A phenylalanine on a loop, next to a helical patch rich in leucines, is the landmark of this site. It belongs to an anti-sigma factor antagonist from Gammaproteobacteria, the target of an 84-residue helical minibinder. Every structure and binding change here comes from computation, and none has been observed in an experiment.

Target sequence: MGVTARSDAEKSQVIISVDGRFDFSQHKAFREAYKDASGKSTKFVVDLSDASYLDSSALGMLLLLREFVGADPKRVRITGANEDVARVLKIANFDKLFTVG

Starting binder: SKEKLEFLKMQLKYLKFYYFFYVNDFDPEEMDKKGKAKKKEIDEEIGKIKDPKELKAKIKELKEKAKDNKLASNRLDKMLKALN

Structure prediction before any mutation:
Amino acid sequence: MGVTARSDAEKSQVIISVDGRFDFSQHKAFREAYKDASGKSTKFVVDLSDASYLDSSALGMLLLLREFVGADPKRVRITGANEDVARVLKIANFDKLFTVG
Amino acid sequence: SKEKLEFLKMQLKYLKFYYFFYVNDFDPEEMDKKGKAKKKEIDEEIGKIKDPKELKAKIKELKEKAKDNKLASNRLDKMLKALN
């Protein structure tokens, strides 16, 4: 339960998976998943397929990831959100800041 | 409407939270402590707002502080337009 990450060096990609609630309690694990990425072309996939809940602090943490990568929406993709989480992302206007879907 | 007010309150919360960490370079331990306290402060401050005029004032307050951050500034401007 929580936040895990895996790297795919062949694709220059890091996949950050969230299981359960995504709120501020996960900030350390979330930051640990990306803080050491050194490739300027590294892409991130935030996989929310097992996430049940997303609050405003989690949205803020996603913006911090975006800031870390240099605000290129092509470098961060958010995938797998269930209906409730997808509605939160839409209300947050995250489709303008990230690749969603 | 009440629904729109709550949506804008949620947006203001995440922008205030994001900007707090944008201006501060906390290590993970500090982030844990200071972020928890800040989240509680933001949730209380914004959660009690029931008046669109009060929300508008809070949006303008953050916009004034966050001029250096284009993401926050652009989002805050769109939120102000939605309240007009």

At the outset, the binder's first helix lays Tyr14, Phe17, Tyr18 and Phe21 across the target, from Phe24 to Leu59, Leu63 and Leu64. Its second helix sits by target His27 and Lys28. Each candidate makes swaps in the binder and is compared with the working design, the best so far.

What happens with p.Phe17Ile, p.Phe21Tyr and p.Asp32Glu?

Result: The trio is predicted to be strongly deleterious, and no reliable pose emerges. Both original rings lie against target Phe24, while Asp32 hydrogen-bonds to target His27. Reshaping all three may spoil the fit, though the blame cannot be divided.

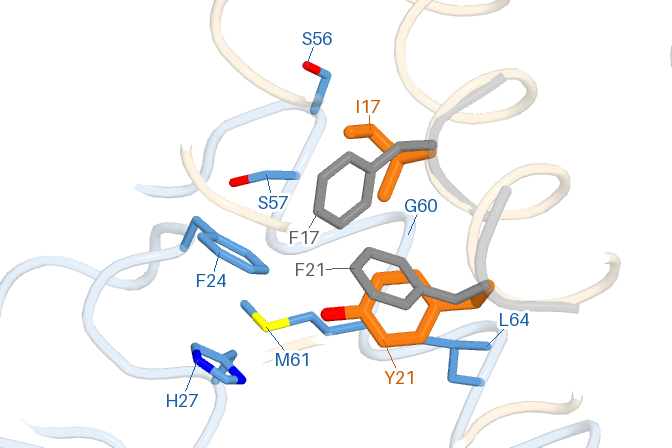
The p.Phe17Ile and p.Phe21Tyr swaps overlaid on the earlier pose near Phe24, Ser57 and Leu64, with old side chains gray, new ones orange and target residues blue. The close-ups each come from a single predicted structure, whose polar contacts are dashed; the text follows the consensus of the predictions, so the two can differ.

How do p.Tyr18Arg, p.Gly35Asn and p.Arg75Ala fare?

Result: They are predicted to weaken binding sharply, leaving the pose uncertain. Tyr18 covers target Leu63 and Leu64 and hydrogen-bonds to Glu67. Arginine could pair with that glutamate but is probably a poor cover for leucines. The other swaps enlarge a second-helix residue near target Phe24 and shorten a fourth-helix one touching Asn93.

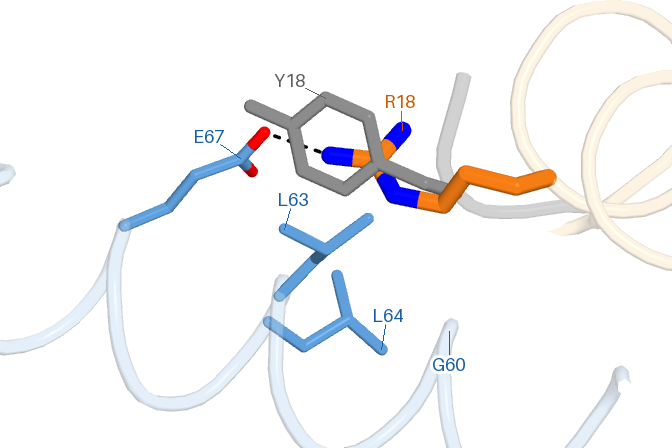
The p.Tyr18Arg swap beside target Leu63, Leu64 and Glu67.

What about p.Tyr18Phe, p.Pro28Gln and p.Glu61Lys?

Result: This candidate is predicted to improve binding and becomes the working design. Phe18 gives up the hydrogen bond but still rests on target Leu63, Leu64 and Glu67, suggesting that the ring matters more than the hydroxyl. Gln28 meets target Lys28, which proline only grazed, although the salt bridge from binder Glu29 disappears. Position 61, on the third helix, has no steady target contact either way. No single swap can claim the gain.

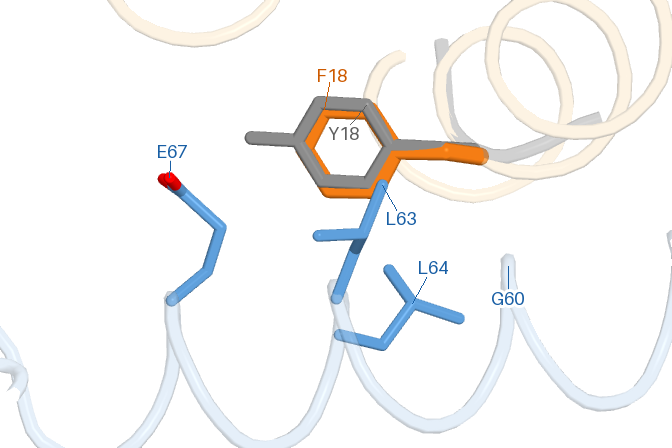
The p.Tyr18Phe swap among target Gly60, Leu63, Leu64 and Glu67.

Next, what do p.Met31Ile and p.Lys36His do?

Result: The pair is predicted to be beneficial, and both swaps join the working design. On the second helix, glancing contacts become closer ones: Ile31 against target His27, and His36 against Phe24. These less flexible side chains may settle more readily on the target's rings. Binder Phe18, Phe21 and Phe26 also gain contacts, while Lys39 loses its salt bridge to target Asp55.

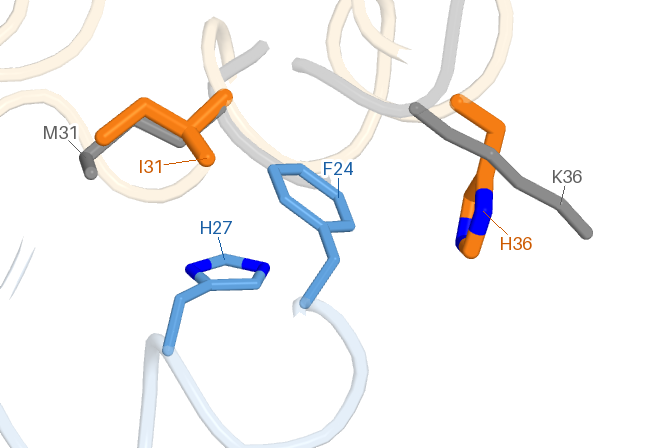
The p.Met31Ile and p.Lys36His swaps by target Phe24 and His27.

Where do p.Met10Leu, p.Phe17Gln and p.Gln28Leu lead?

Result: Predicted binding is greatly impaired, with no dependable pose. In the working design, Met10 touches target Ile91 and Ala92, Phe17 lies over Ser56 and Ser57, and Gln28 hydrogen-bonds to His27. Leucine cannot make that bond, and glutamine lacks a ring's broad face, so several losses may add up.

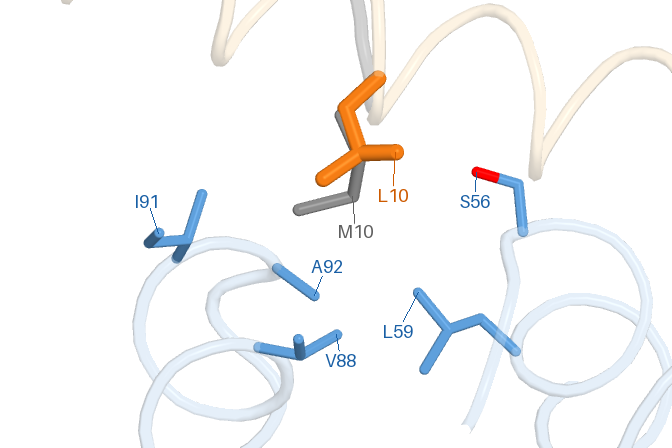
The p.Met10Leu swap overlaid on the earlier pose near target Leu59, Ile91 and Ala92.

What is the effect of p.Phe18His with p.Phe26Trp?

Result: A large weakening is predicted, and the binder cannot be placed with confidence. Histidine is smaller and more polar than Phe18, plausibly a poor match for target Gly60, Leu63 and Leu64. Tryptophan also adds bulk where the loop residue Phe26 leans on target Arg31.

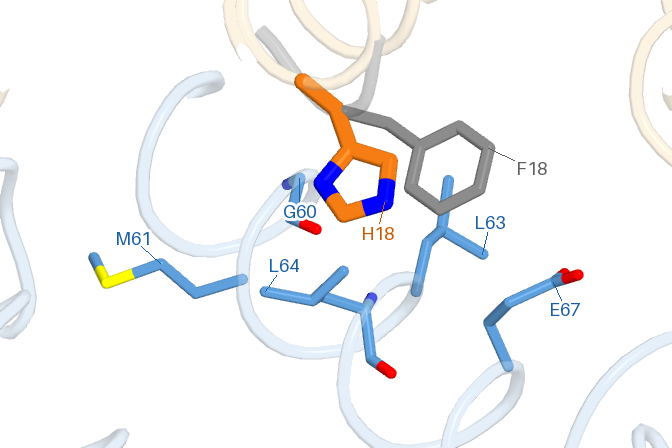
The p.Phe18His swap overlaid on the earlier pose by target Gly60, Leu63 and Leu64.

How does the binder respond to p.Phe17Leu, p.Tyr22His and p.Ile31Arg?

Result: These swaps are predicted to impair binding severely. Leu17 touches target Phe24 and Ser57, and His22 hydrogen-bonds to Glu67, which tyrosine hardly reached. However, the new arginine sits near the target's own Arg31, where like charges probably repel. Binder Phe18 and Phe21 also lose touch with target Gly60, and Gln11 loses its hydrogen bond to the Ile91 backbone.

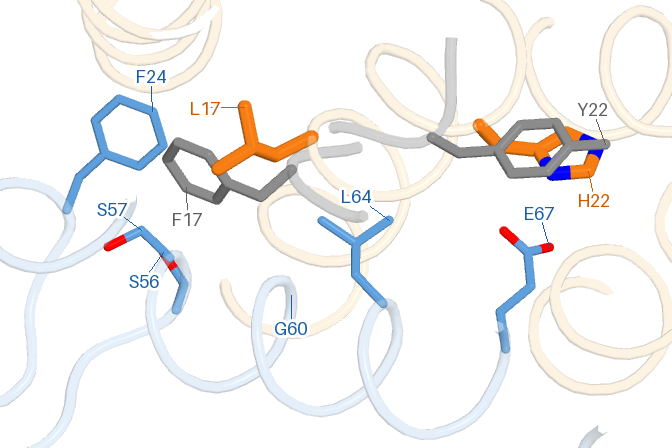
The p.Phe17Leu and p.Tyr22His swaps with target Phe24, Ser57 and Glu67.

What comes of p.Lys13Glu and p.Phe21Tyr?

Result: The combination is predicted to be neutral, so the working design stays. On the first helix, Glu13 hydrogen-bonds to target Ser56, which lysine simply touched. Tyr21 keeps the contacts with target Phe24, Gly60, Met61 and Leu64, drops His27 and bonds to the Ser57 backbone. The new bonds may just repay the cost of taking polar groups out of water.

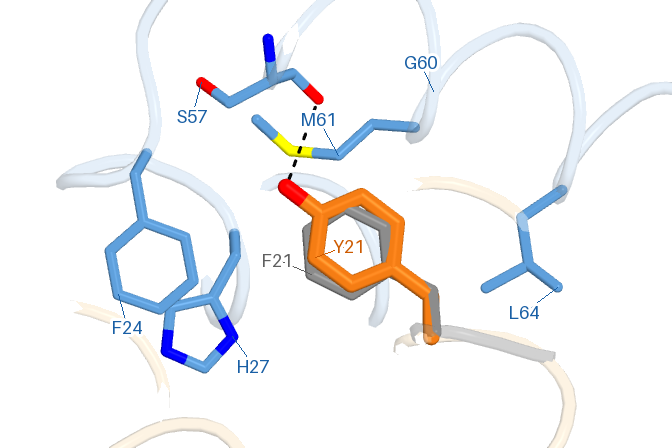
The p.Phe21Tyr swap amid target Phe24, Ser57, Gly60, Met61 and Leu64.

And p.Phe18Ile together with p.Asp32Asn?

Result: They are predicted to be highly deleterious, and the model finds no convincing pose. Isoleucine is hydrophobic but short and branched, so it may fail to span target Gly60 to Glu67 as the ring does. Asparagine meanwhile removes the charge from the binder's hydrogen bond to target His27.

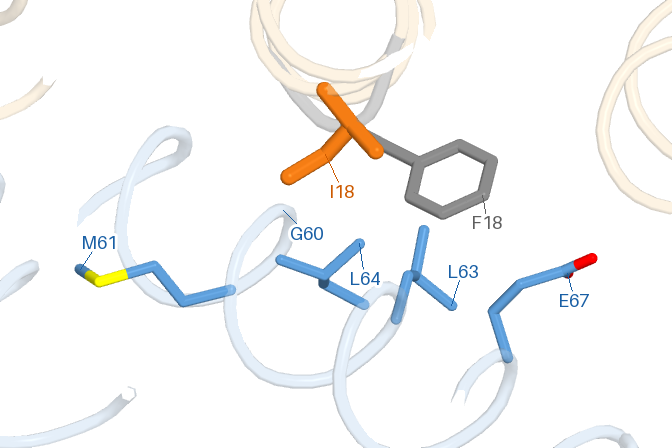
The p.Phe18Ile swap overlaid on the earlier pose by target Gly60, Leu63, Leu64 and Glu67.

What follows from p.Phe18Met, p.Phe21Tyr and p.Tyr22Arg?

Result: Binding is predicted to weaken greatly. Met18 keeps target Leu63 and Leu64 but loses Gly60 and Glu67, while Tyr21 again bonds to the Ser57 backbone. Salt bridges form from Arg22 to target Glu67 and from binder Lys39 to Asp55, without rescuing the candidate. Since Tyr21 was tolerated earlier, suspicion falls on the other swaps, particularly the lost ring.

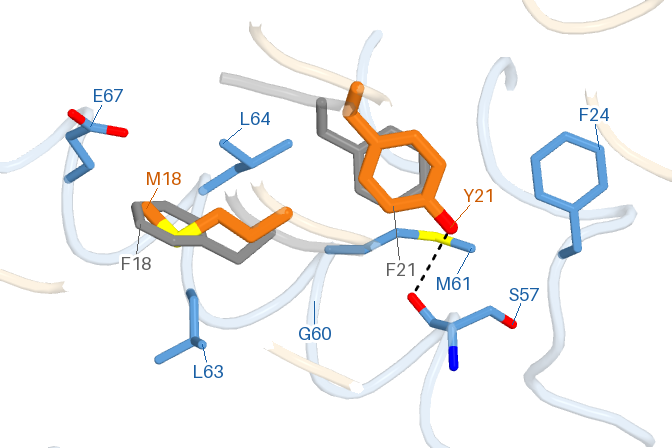
The p.Phe18Met and p.Phe21Tyr swaps near target Phe24, Ser57, Leu63 and Leu64.

How do p.Phe7Leu and p.Phe26Trp compare?

Result: The pair is predicted to impair binding. Early in the first helix, Leu7 still meets target Ile91, as phenylalanine did. Trp26 only brushes target Arg31, so the larger ring may fit this edge less well, though the smaller leucine could contribute too.

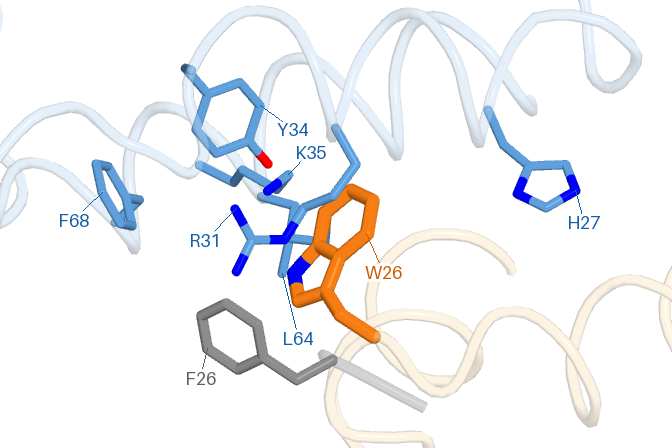
The p.Phe26Trp swap near target His27, Arg31 and Lys35.

What do p.Phe17Lys and p.Tyr22Arg bring?

Result: A steep loss of binding is predicted, with no trustworthy pose. Lysine puts a flexible, charged chain where a ring covered target Ser56 and Ser57. Tyr22 only skims target Leu64 and Glu67, making position 17 the likelier cause, although Arg22 has now appeared in two poor candidates.

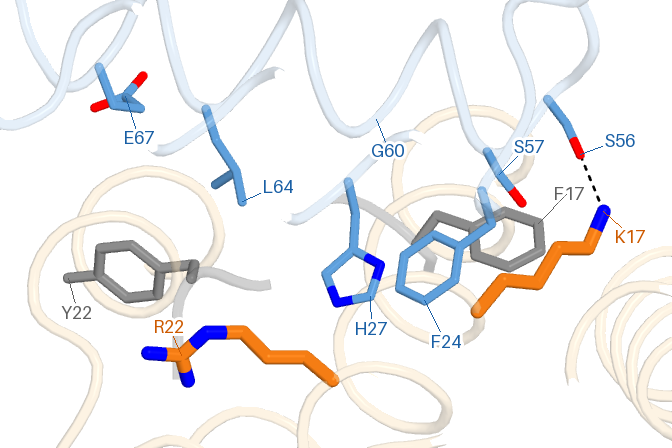
The p.Phe17Lys and p.Tyr22Arg swaps by target Ser56, Ser57, Leu64 and Glu67.

What changes with p.Tyr14Met, p.His36Phe and p.Asn69Ser?

Result: Predicted binding is essentially unchanged, and the swaps are not kept. Met14 retains target Leu59, Leu63 and Phe94 but loses Ser56 and the hydrogen bond to the Ala92 backbone. Phe36 touches target Ser25 as well as Phe24, and the loop residue Ser69 makes no steady contact. New hydrogen bonds from binder Met10 and Arg75 may offset the losses.

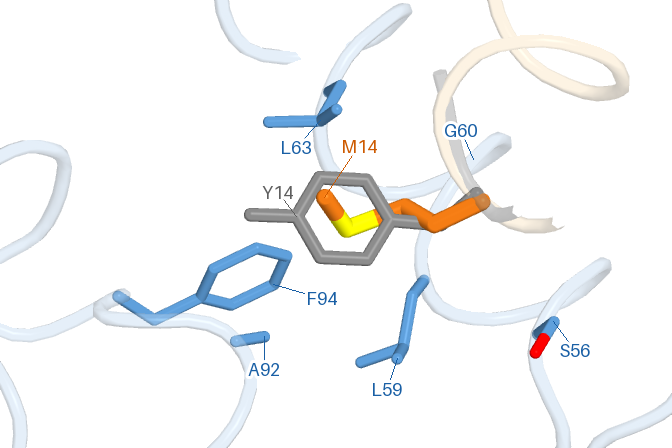
The p.Tyr14Met swap among target Leu59, Leu63, Ala92 and Phe94.

How about p.Phe7Ala, p.Phe17Met and p.Phe21Tyr?

Result: The set is predicted to be strongly deleterious. The binder shifts, with Ala7 meeting target Ala92 and Asn93 instead of Ile91. Met17 stays on the target serines, but Tyr21 loses Gly60, Met61 and Leu64, and binder Gln11 and Tyr14 lose their bonds to the target backbone. Removing two rings may let the first helix slip.

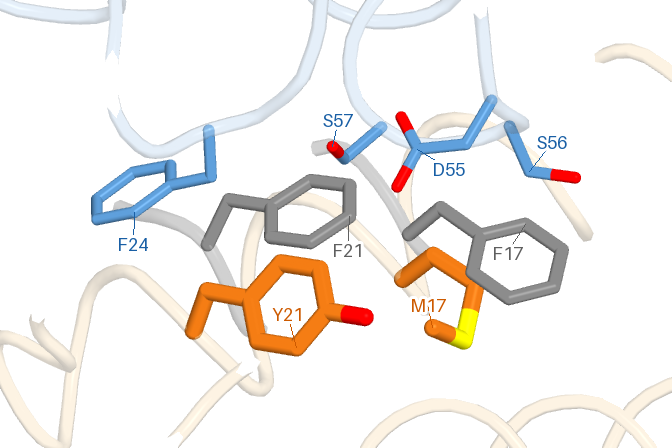
The p.Phe17Met and p.Phe21Tyr swaps near target Phe24, Ser56 and Ser57, with the old binder overlaid on the new pose.

What is the outcome of p.Gln28Met and p.Arg75Thr?

Result: They are predicted to weaken binding. Met28 spreads over target Lys28, Arg31, Glu32 and Lys35 but gives up the hydrogen bond to His27, and a nonpolar chain probably gains little among those charges. Thr75 falls short of target Leu97, which arginine reached. Binder Gln11 also loses its bond to the target backbone.

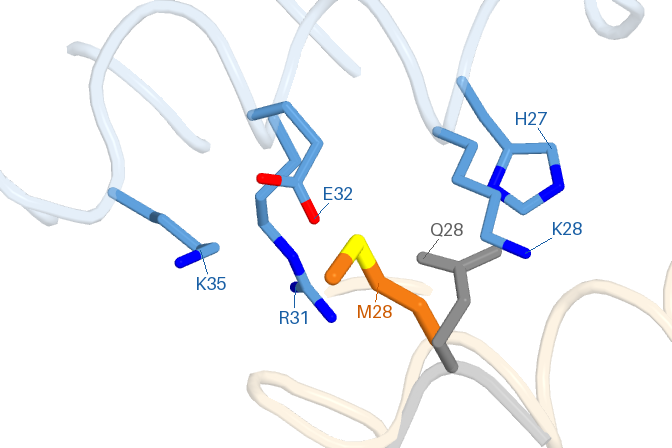
The p.Gln28Met swap by target His27, Lys28, Arg31, Glu32 and Lys35.

Where do p.Lys39Phe and p.Asn69Lys leave the binder?

Result: Binding is predicted to suffer badly, and the pose is unresolved. Lys39, on the second helix, rests on target Phe24 near Asp55, where a rigid ring might crowd the interface. Asn69 scarcely touches target Glu67. These contacts do not readily explain so large a loss.

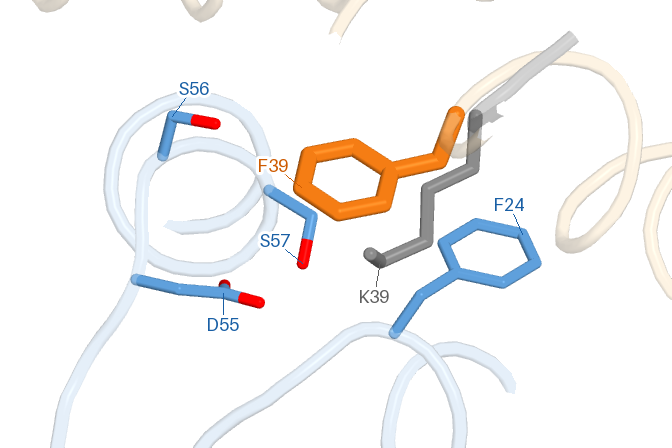
The p.Lys39Phe swap near target Phe24, Asp55 and Ser57.

The best design overall carries p.Tyr18Phe, p.Pro28Gln, p.Met31Ile, p.Lys36His and p.Glu61Lys. It is predicted to bind more strongly than the starting binder, with a confidently modelled interface.

Final binder: SKEKLEFLKMQLKYLKFFYFFYVNDFDQEEIDKKGHAKKKEIDEEIGKIKDPKELKAKIKKLKEKAKDNKLASNRLDKMLKALN

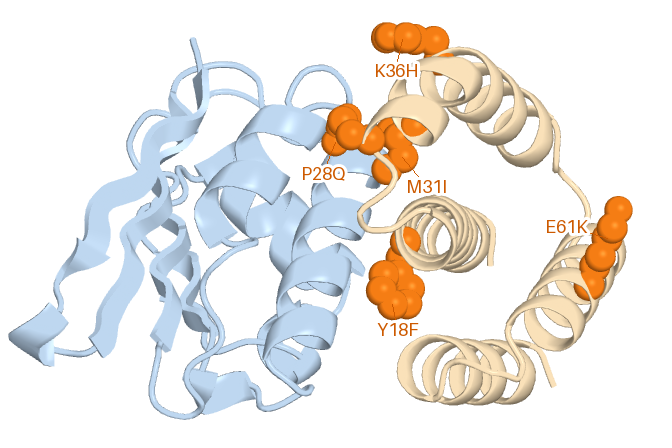
The whole final complex, with the target pale blue, the binder pale orange and the changed side chains as orange spheres.

For this target, the predictions favor a first helix with an aromatic face: Phe17 over target Ser56 and Ser57, Phe18 across Gly60, Leu63 and Leu64, and phenylalanine or tyrosine at 21 against Phe24 and Met61. Position 14 appears to accept tyrosine or methionine against target Leu59 and Phe94, while Phe7, Met10 and Gln11 hold the region around target Ile91.

Around that core, they favor Gln28 and Asp32 as hydrogen-bond partners for target His27, Ile31 alongside it, and a ring at 36 beside target Phe24. Binder Asp25 and Phe26 meet target Arg31 with a negative charge and a modest ring, and Leu71 and Arg75 reach target Leu63 and Leu97.

They argue against replacing Phe17, putting anything but phenylalanine or tyrosine at 18, enlarging Phe26, or bringing positive charge near target Arg31. Because swaps always came in groups, these are inferences, but the modelled pattern is consistent: extra hydrogen bonds and salt bridges do not make up for losing the central rings.